# Shaping a nanobody against a DinB superfamily protein

The target is a DinB superfamily protein from Planctomycetota: MPIESTPNHNIRPQGDSAADAFIAESRQTLDSAQQKIVHCLDQLTEDDLQWRPFPSANSLQMIVLHLCGNVRQWIMHGVGEQPDVRNRPQEFAEQPRLAKAVLLAQLSQTIADADAVLREFDIQRLTEARNVQGFDANLLSVIYDSVSHFVGHTHQIVYITRLRLGDAYRFAWVPEGIDRAQGGE

The starting binder is a 122-residue nanobody: QVQLQESGGGLVQPGGSLRLSCAASGFTFDVYAMSWVRQAPGEGREWVSRINKYGDQTYYADSVKGRFTIARDNVKNTLYLLMDSLKSDDTAVYYCARLAYNRRGNGIPDYWGQGTQVTVSS

Structure prediction before any mutation:
């Protein structure tokens, strides 16, 4: 069956302003990154989620919990003005092993909550000052930094997944043409 | 294993209604946008409808807008297409597709069902 893209129904809406577009891109980027993380974890065993290449490295569970903590602090607290309830040191401490389903549910809830904050965001506020995690920034920088951080760790998860699966790793998206690389993300 | 299994097709008279279902298994359903695509005899595939992972944003091809409704049940891992006011031009095999992200933000089908035949006989 040939691989054809659906008609170009751009899920990145064309906003009226650069600020609208920035919010739309931020929301879509989190959505795409979550899908990539889920694609990785769906191929892994429960034991793979705990695997570390060496004792001081982070497991996949740690990385996912770290992402949830960052997004809740930067997006829900920083942008959405909800209480800052993050315990960052605990994200990297020894923790009970979570089932894959539990971990995926926490990720899903975090992304849904972040999306709601961004969907309702008043774009006139993008330049408002904020202190988040001890950094002085504006709301544009807060959103940009949290989303960029999320994407960075998403590709870290992809790489760890590929280390575990080797040639058994199934790519979610395969670009057409002879010049695409294996893993053409 | 990712599986998508369509059902609910059949023979219907013009003006009639059908409800298609697509049972999803082997993956985390509620993080993927989903789509219906159809293929009439001798034609290429035509995109019909798309729904986001939450079920709260839906999109339709002009040819079906106002007549078809896409919906999903993330508890039952099932995608639906409710088809009303069917026309002979709607005769096709209907496929359920999972949409993966691409670099341009558009969903690209990465898994398809086997399809279910819908025949609108005048």
């Amino acid at each position: 069956m040939p691989i054809e893209s659906t008609p170009n129904h751009n899920i990145r809406p064309q906003g009226d302003s650069a600020a609208d577009a920035f919010i739309a891109e931020s929301r879509q980027t989190l959505d795409s990154a979550q899908q990539k993380i889920v694609h990785c974890l769906d191929q892994l065993t429960e034991d793979d989620l705990q695997w570390r290449p060496f004792p001081s490295a982070n497991s996949l569970q740690m990385i996912v919990l770290h992402l949830c903590g960052n997004v809740r602090q930067w997006i829900m607290h920083g942008v959405g003005e909800q209480p800052d309830v993050r315990n960052r040191p605990q994200e990297f401490a020894e923790q009970p092993r979570l089932a894959k389903a539990v971990l995926l549910a926490q990720l899903s809830q975090t992304i849904a909550d972040a999306d709601a904050v961004l969907r309702e965001f008043d774009i006139q506020r993008l330049t408002e000052a904020r202190n988040v995690q001890g950094f002085d920034a504006n709301l544009l920088s807060v959103i940009y930094d949290s989303v960029s951080h999320f994407v960075g760790h998403t590709h870290q998860i992809v790489y760890i997944t590929r280390l575990r699966l080797g040639d058994a790793y199934r790519f979610a998206w395969v670009p057409e043409g002879i010049d695409r690389a294996q893993g053409g993300e | 294993q990712v599986q998508l299994q369509e059902s609910g097709g059949g023979l219907v008279q013009p003006g009639g209604s059908l409800r298609l279902s697509c049972a999803a298994s082997g993956f985390t359903f509620d993080v993927y946008a989903m789509s219906w695509v159809r293929q009439a005899p001798g034609e290429g595939r035509e995109w019909v409808s798309r729904i986001n992972k939450y079920g709260d944003q839906t999109y339709y091809a002009d040819s079906v807008k106002g007549r078809f409704t896409i919906a999903r049940d993330n508890v039952k891992n099932t995608l639906y297409l409710l088809m009303d006011s069917l026309k002979s031009d709607d005769t096709a095999v209907y496929y359920c597709a999972r949409l993966a992200y691409n670099r341009r933000g558009n969903g690209i089908p990465d898994y398809w069902g086997q399809g279910t035949q819908v025949t609108v006989s005048s």

Residues are numbered sequentially along each chain, not by an antibody scheme. All structures and binding effects here are computed, not measured.

The site combines a helical face with neighbouring loops. On the helices, the binder's CDR1 meets target Q34, Q35, V38 and D42, CDR2 forms salt bridges to target D31 and R119, and Y101 of CDR3 lies against target S32 and K36. Among the loops, CDR3 reaches target W173, while the nanobody framework rests on target M1, T6 and P7.

## The N-terminal loop and the helical face

The first mutant is G107→Y, at a CDR3 glycine that only grazes target T6. Predicted binding is enhanced, making this the best design so far. The tyrosine brushes target H9, N10 and D31, and the pose shifts: binder R50 engages target H9, and binder Y101 trades target K36 for Q28, while the salt bridge to target R119 opens. The benefit may owe more to this repositioning than to the ring's own light contacts.

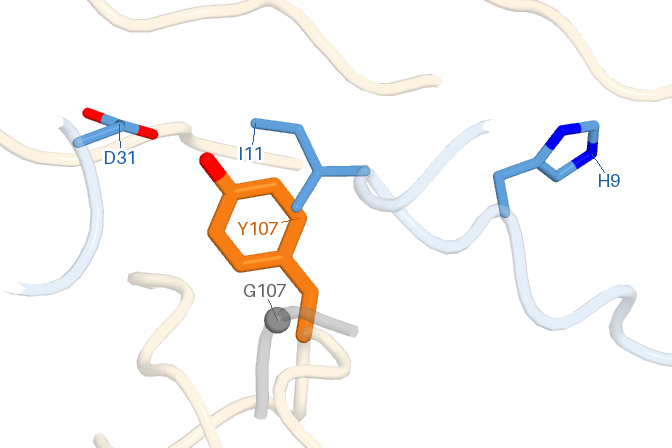
G107→Y near target H9, I11 and D31, with the old side chain gray, the new one orange and target residues blue. Only one of the repeated predictions is pictured each time, with dashes for its possible hydrogen bonds; the discussion ignores those that don't recur across predictions.

Next comes Y32→L + R50→L + Y101→I. Y32 in CDR1 leans on target Q35, R50 in CDR2 hydrogen-bonds to the backbone of target H9, and Y101 covers target Q28, D31 and S32, hydrogen-bonding to D31. The predicted consequence for complex formation is a large loss. No reliable pose emerges, so the cause is uncertain, but aliphatic side chains can replace neither the flat rings nor the side-chain hydrogen bonds.

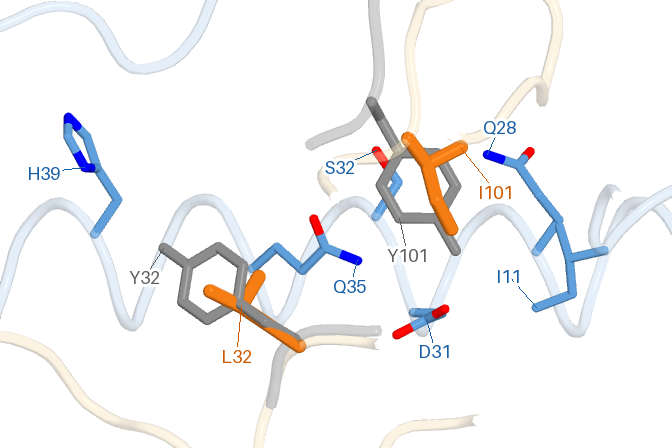
Y101→I and Y32→L, shown with target Q28, D31, S32 and Q35.

N106→Q lengthens a CDR3 side chain that rests against target N10. Its computed affinity roughly equals that of the best design so far, and the asparagine stays. Glutamine only skims target N8 and N10, so extra reach alone seems to offer little.

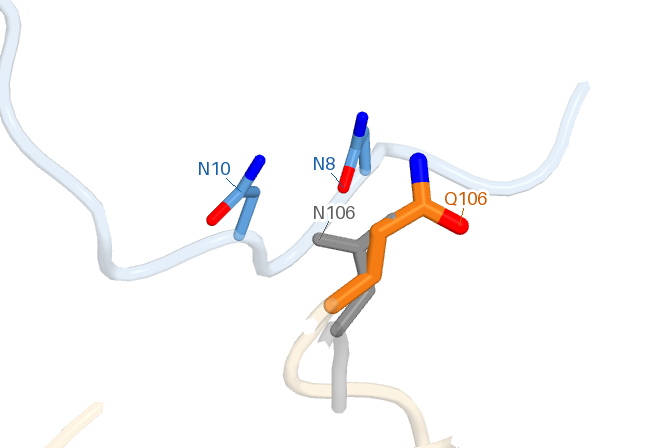
N106→Q beside target N8 and N10.

V31→I + K53→N + Y101→M alters every CDR. Binder V31 sits against target Q34 and V38, K53 forms a salt bridge with target D31 and a hydrogen bond with Q34, and Y101 also bonds to target D31. Set against the best design so far, this variant is predicted to be far inferior. It cannot be placed on the target with confidence. Depriving D31 of these partners is a plausible cause, though no mutation is tested alone.

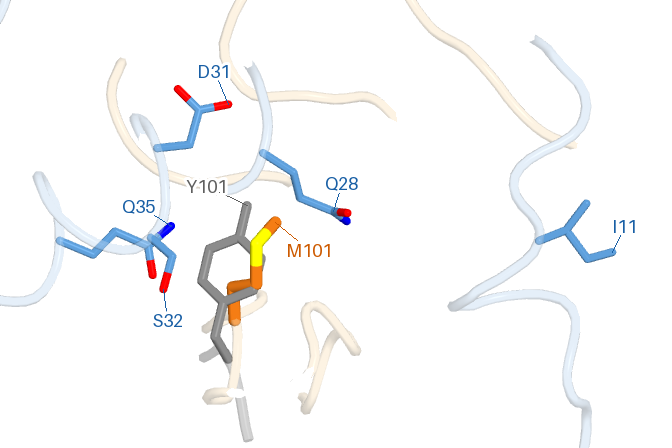
Y101→M among target Q28, D31, S32 and Q35.

## CDR3 between the target's terminal loops

Mutant L99→N puts a polar group at a CDR3 position in faint contact with target Q35. Modelled binding is preserved, and the mutation is not carried forward. Asparagine touches Q35 just as lightly, and hydrogen bonds gained and lost elsewhere appear to cancel.

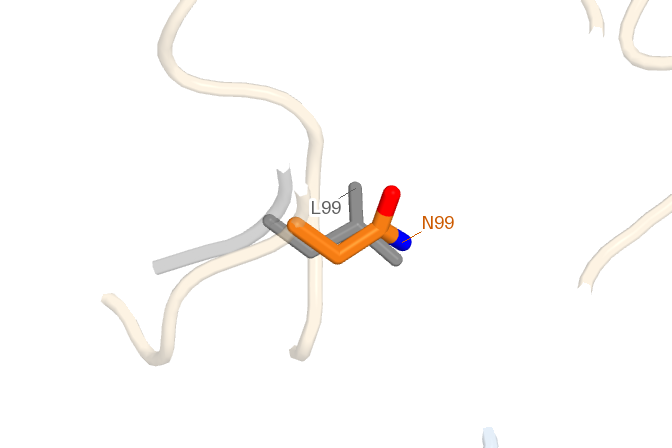
L99→N, with no target residue near enough to be drawn.

N102→Y enlarges a CDR3 residue nestled against target W173. For complex formation, the prediction is a loss. The tyrosine settles on target P175 instead, the pose moves, and binder Y101 loses its hold on target D31. The ring may be too bulky for the asparagine's place, so that accommodating it disturbs the helical face.

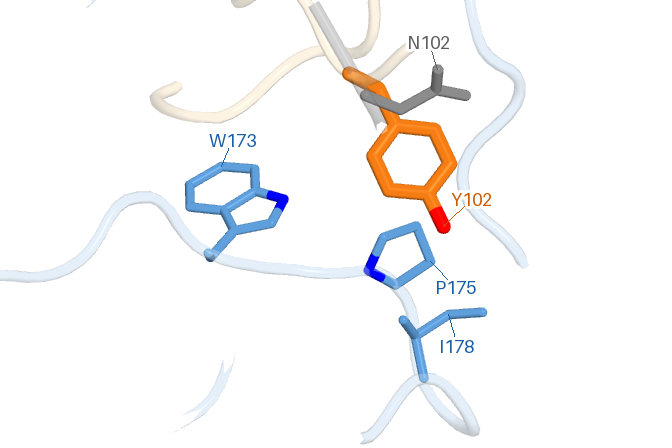
N102→Y with target W173, P175 and I178.

R103→Y + G105→S + Y107→G stays within CDR3. R103 lies against target W173 and G184, G105 brushes target R12 and Q28, and Y107 lightly meets target H9, N10 and D31. The expected affinity trails the best design so far by a wide margin. In a shifted pose, Y103 only grazes target K36, S105 and G107 make no lasting contact, and Y101 again lets go of target D31. Removing the helpful Y107 probably contributes, but the effects cannot be separated.

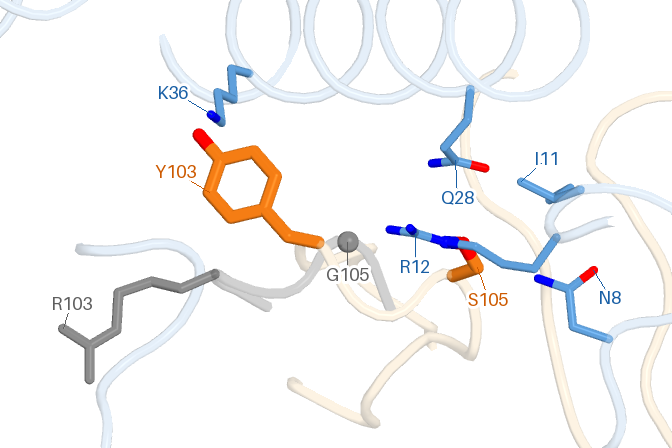
R103→Y and G105→S near target R12, Q28 and K36, with the old binder laid onto the new pose.

In N106→H + Y107→L + D110→Y, the outgoing asparagine contacts target N10, the tyrosine skims target H9, N10 and D31, and the aspartate, late in CDR3, just reaches target A172. Compared with the best design so far, its predicted binding is superior, and all three mutations are kept. H106 adds a hydrogen bond to target N10, and L107 brushes target H9. Y110 lies against target W173 and bonds to the V174 backbone, while binder A100 also meets W173. A firmer grip on both loops could explain the gain, though the credit belongs to the set.

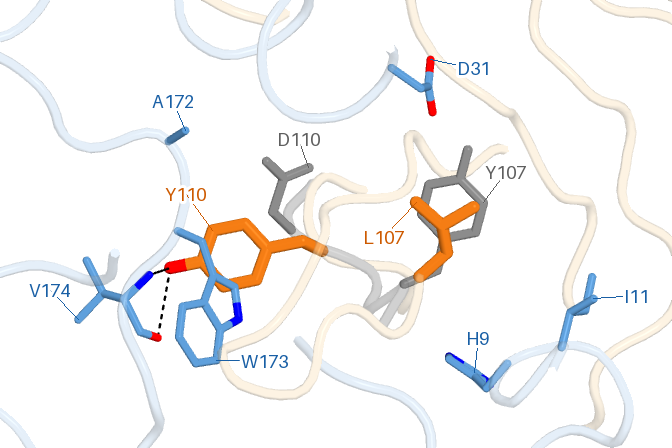
D110→Y and Y107→L with target H9, D31, W173 and V174.

Mutant R103→Y + H106→N + L107→G replaces the arginine on target W173, the histidine bonded to target N10 and the leucine near target H9. Predicted binding is diminished. Neither Y103 nor N106 holds a steady contact, G107 stays marginal, and Y101 loses its hydrogen bond to target D31. CDR3 seems to loosen at several points together.

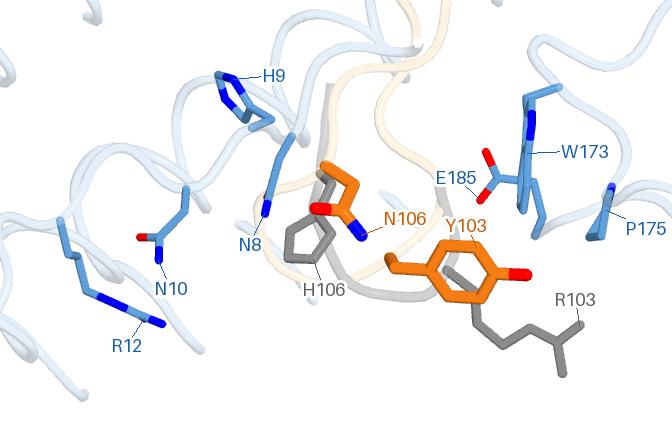
H106→N and R103→Y, shown with target H9, N10, W173 and P175.

L107→Q changes only that leucine, with its light touch on target H9. The computed result for complex formation is a gain, and this becomes the best design so far. Glutamine makes glancing contact with target T6, D31 and Q35, while binder I108 leaves target W173 and binder W112 leaves target I3. These contacts do not explain the improvement, although an amide may suit such polar surroundings better than leucine does.

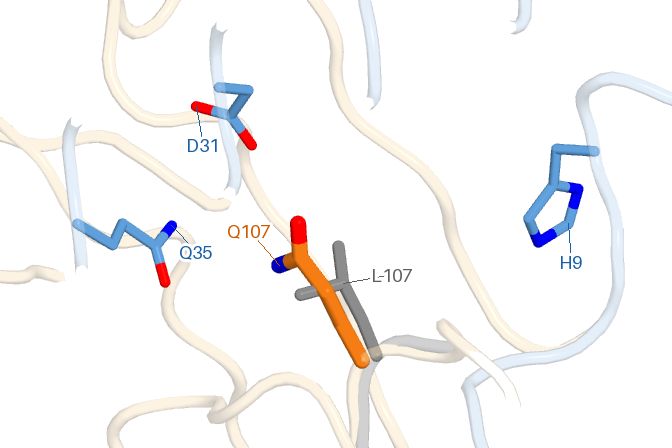
L107→Q near target H9, D31 and Q35.

Y110→A removes the ring that lies on target W173 and bonds to the backbone of target V174. The predicted affinity about matches that of the best design so far, which keeps its tyrosine. Alanine still contacts W173, binder I108 returns there, and binder Y111 moves its hydrogen bond from the backbone of target A172 to that of F171. Neighbours apparently compensate, a reason not to credit Y110 alone for the earlier gain.

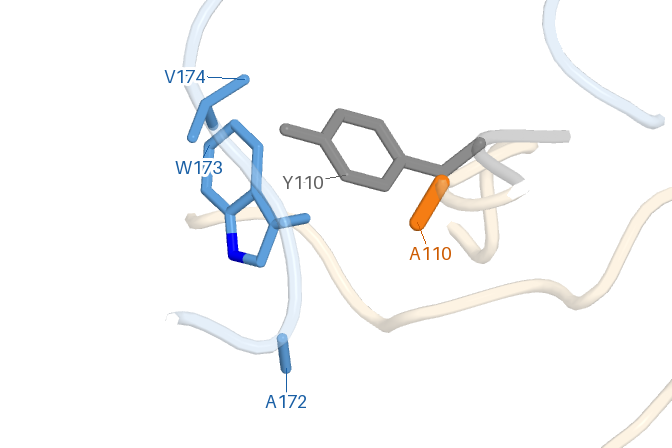
Y110→A beside target A172, W173 and V174.

## Around target H9

S35→Y places a large ring at the end of the binder's CDR1, where serine has no stable contact with the target. Against the best design so far, its modelled binding is inferior. The tyrosine does reach target H9, and binder W112 regains target I3, so the contacts do not account for the loss. One possibility is that the ring crowds the nanobody's own side chains.

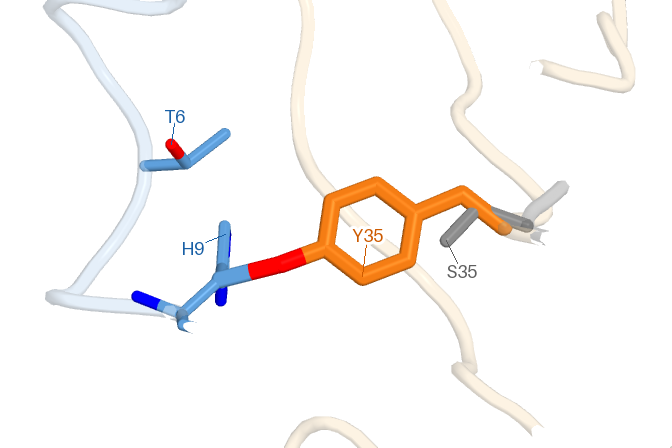
S35→Y with target T6 and H9.

Mutant Y59→H shrinks a CDR2 ring that rests on target H9. Binding is predicted to be preserved, and Y59 is retained. The histidine makes no persistent contact, which suggests that this part of the interface contributes little.

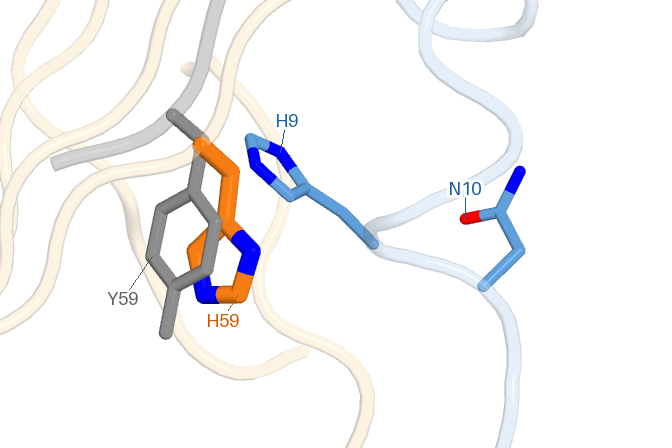
Y59→H near target H9 and N10.

## The helix around target V38 and D42

T28→H + Y32→L + G105→T spans CDR1 and CDR3. Binder T28 sits against target V38 and hydrogen-bonds to D42, Y32 leans on target Q35, and the backbone of G105 now bonds to target Q28. The predicted effect on complex formation is a large loss. With no dependable pose, any explanation is tentative: larger residues may not fit at 28 and 105, and leucine may cover Q35 less well than a ring.

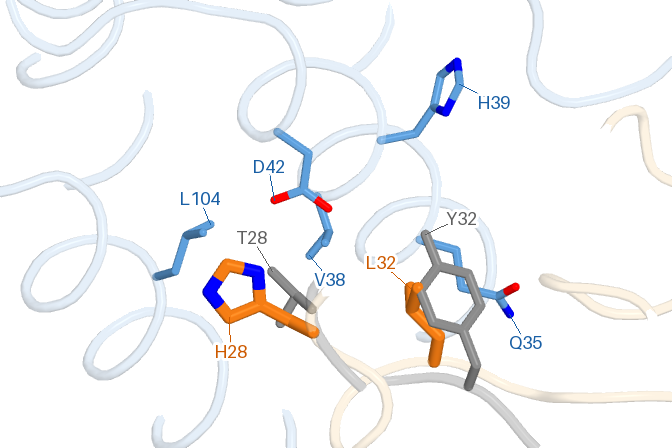
T28→H and Y32→L with target Q35, V38, H39 and D42.

T28→Y + Y54→R + N102→F changes the same threonine at target V38 and D42, the CDR2 tyrosine against target A112, and the asparagine against target W173. Its computed affinity falls far behind that of the best design so far. Again the binder finds no convincing placement. Phenylalanine at 102 may repeat the trouble seen with tyrosine, but either of the other mutations could matter as much.

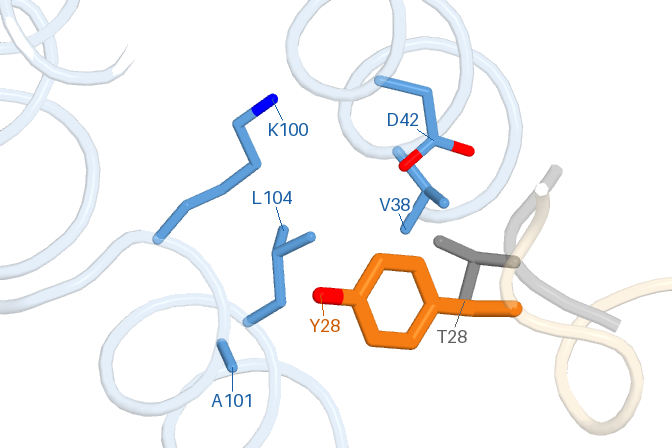
T28→Y near target V38, D42 and L104.

## What this target wants

The best design overall carries N106→H + G107→Q + D110→Y relative to the start. It is predicted to bind far better than the start, with a confidently modelled interface.

Its sequence is: QVQLQESGGGLVQPGGSLRLSCAASGFTFDVYAMSWVRQAPGEGREWVSRINKYGDQTYYADSVKGRFTIARDNVKNTLYLLMDSLKSDDTAVYYCARLAYNRRGHQIPYYWGQGTQVTVSS

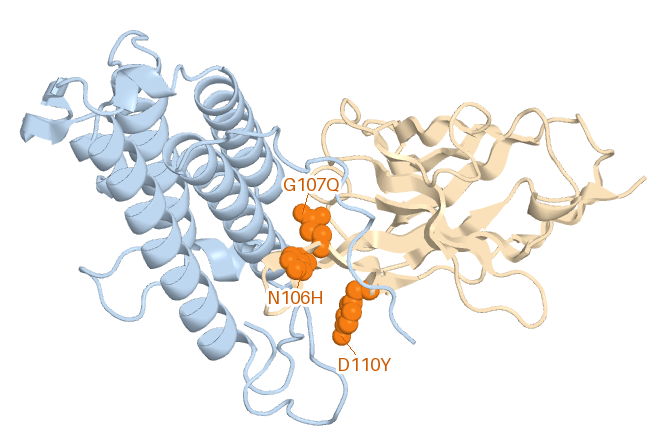
The whole final complex, with the target pale blue, the binder pale orange and the side chains that differ from the start as orange spheres.

On the helical face, the predictions favor keeping a small hydrogen-bonding T28 for target D42, a compact hydrophobic V31 for target Q34 and V38, and an aromatic Y32 for target Q35. Target D31 is served by the positive charge of K53 and the ring and hydroxyl of Y101. Every mutant that changes these binder residues fares far worse, although each carries several mutations, so their individual importance is unresolved.

In CDR3, the predictions favor N102 and R103 against target W173, glycine at 105 beside target Q28, and a hydrogen-bonding histidine at 106 for target N10. Support for 103, 105 and the histidine comes only from combined mutations. The clearest gains are at 107, where tyrosine beats glycine and glutamine beats leucine, pointing to a side chain with some reach and a polar tip.

Binder positions 59, 99 and 110 tolerate the replacements tried. The predictions disfavor tyrosine at binder positions 35 and 102, even though it finds a new contact in each, and they disfavor combinations that strip the rings and polar partners from the binder's grip on the target helix.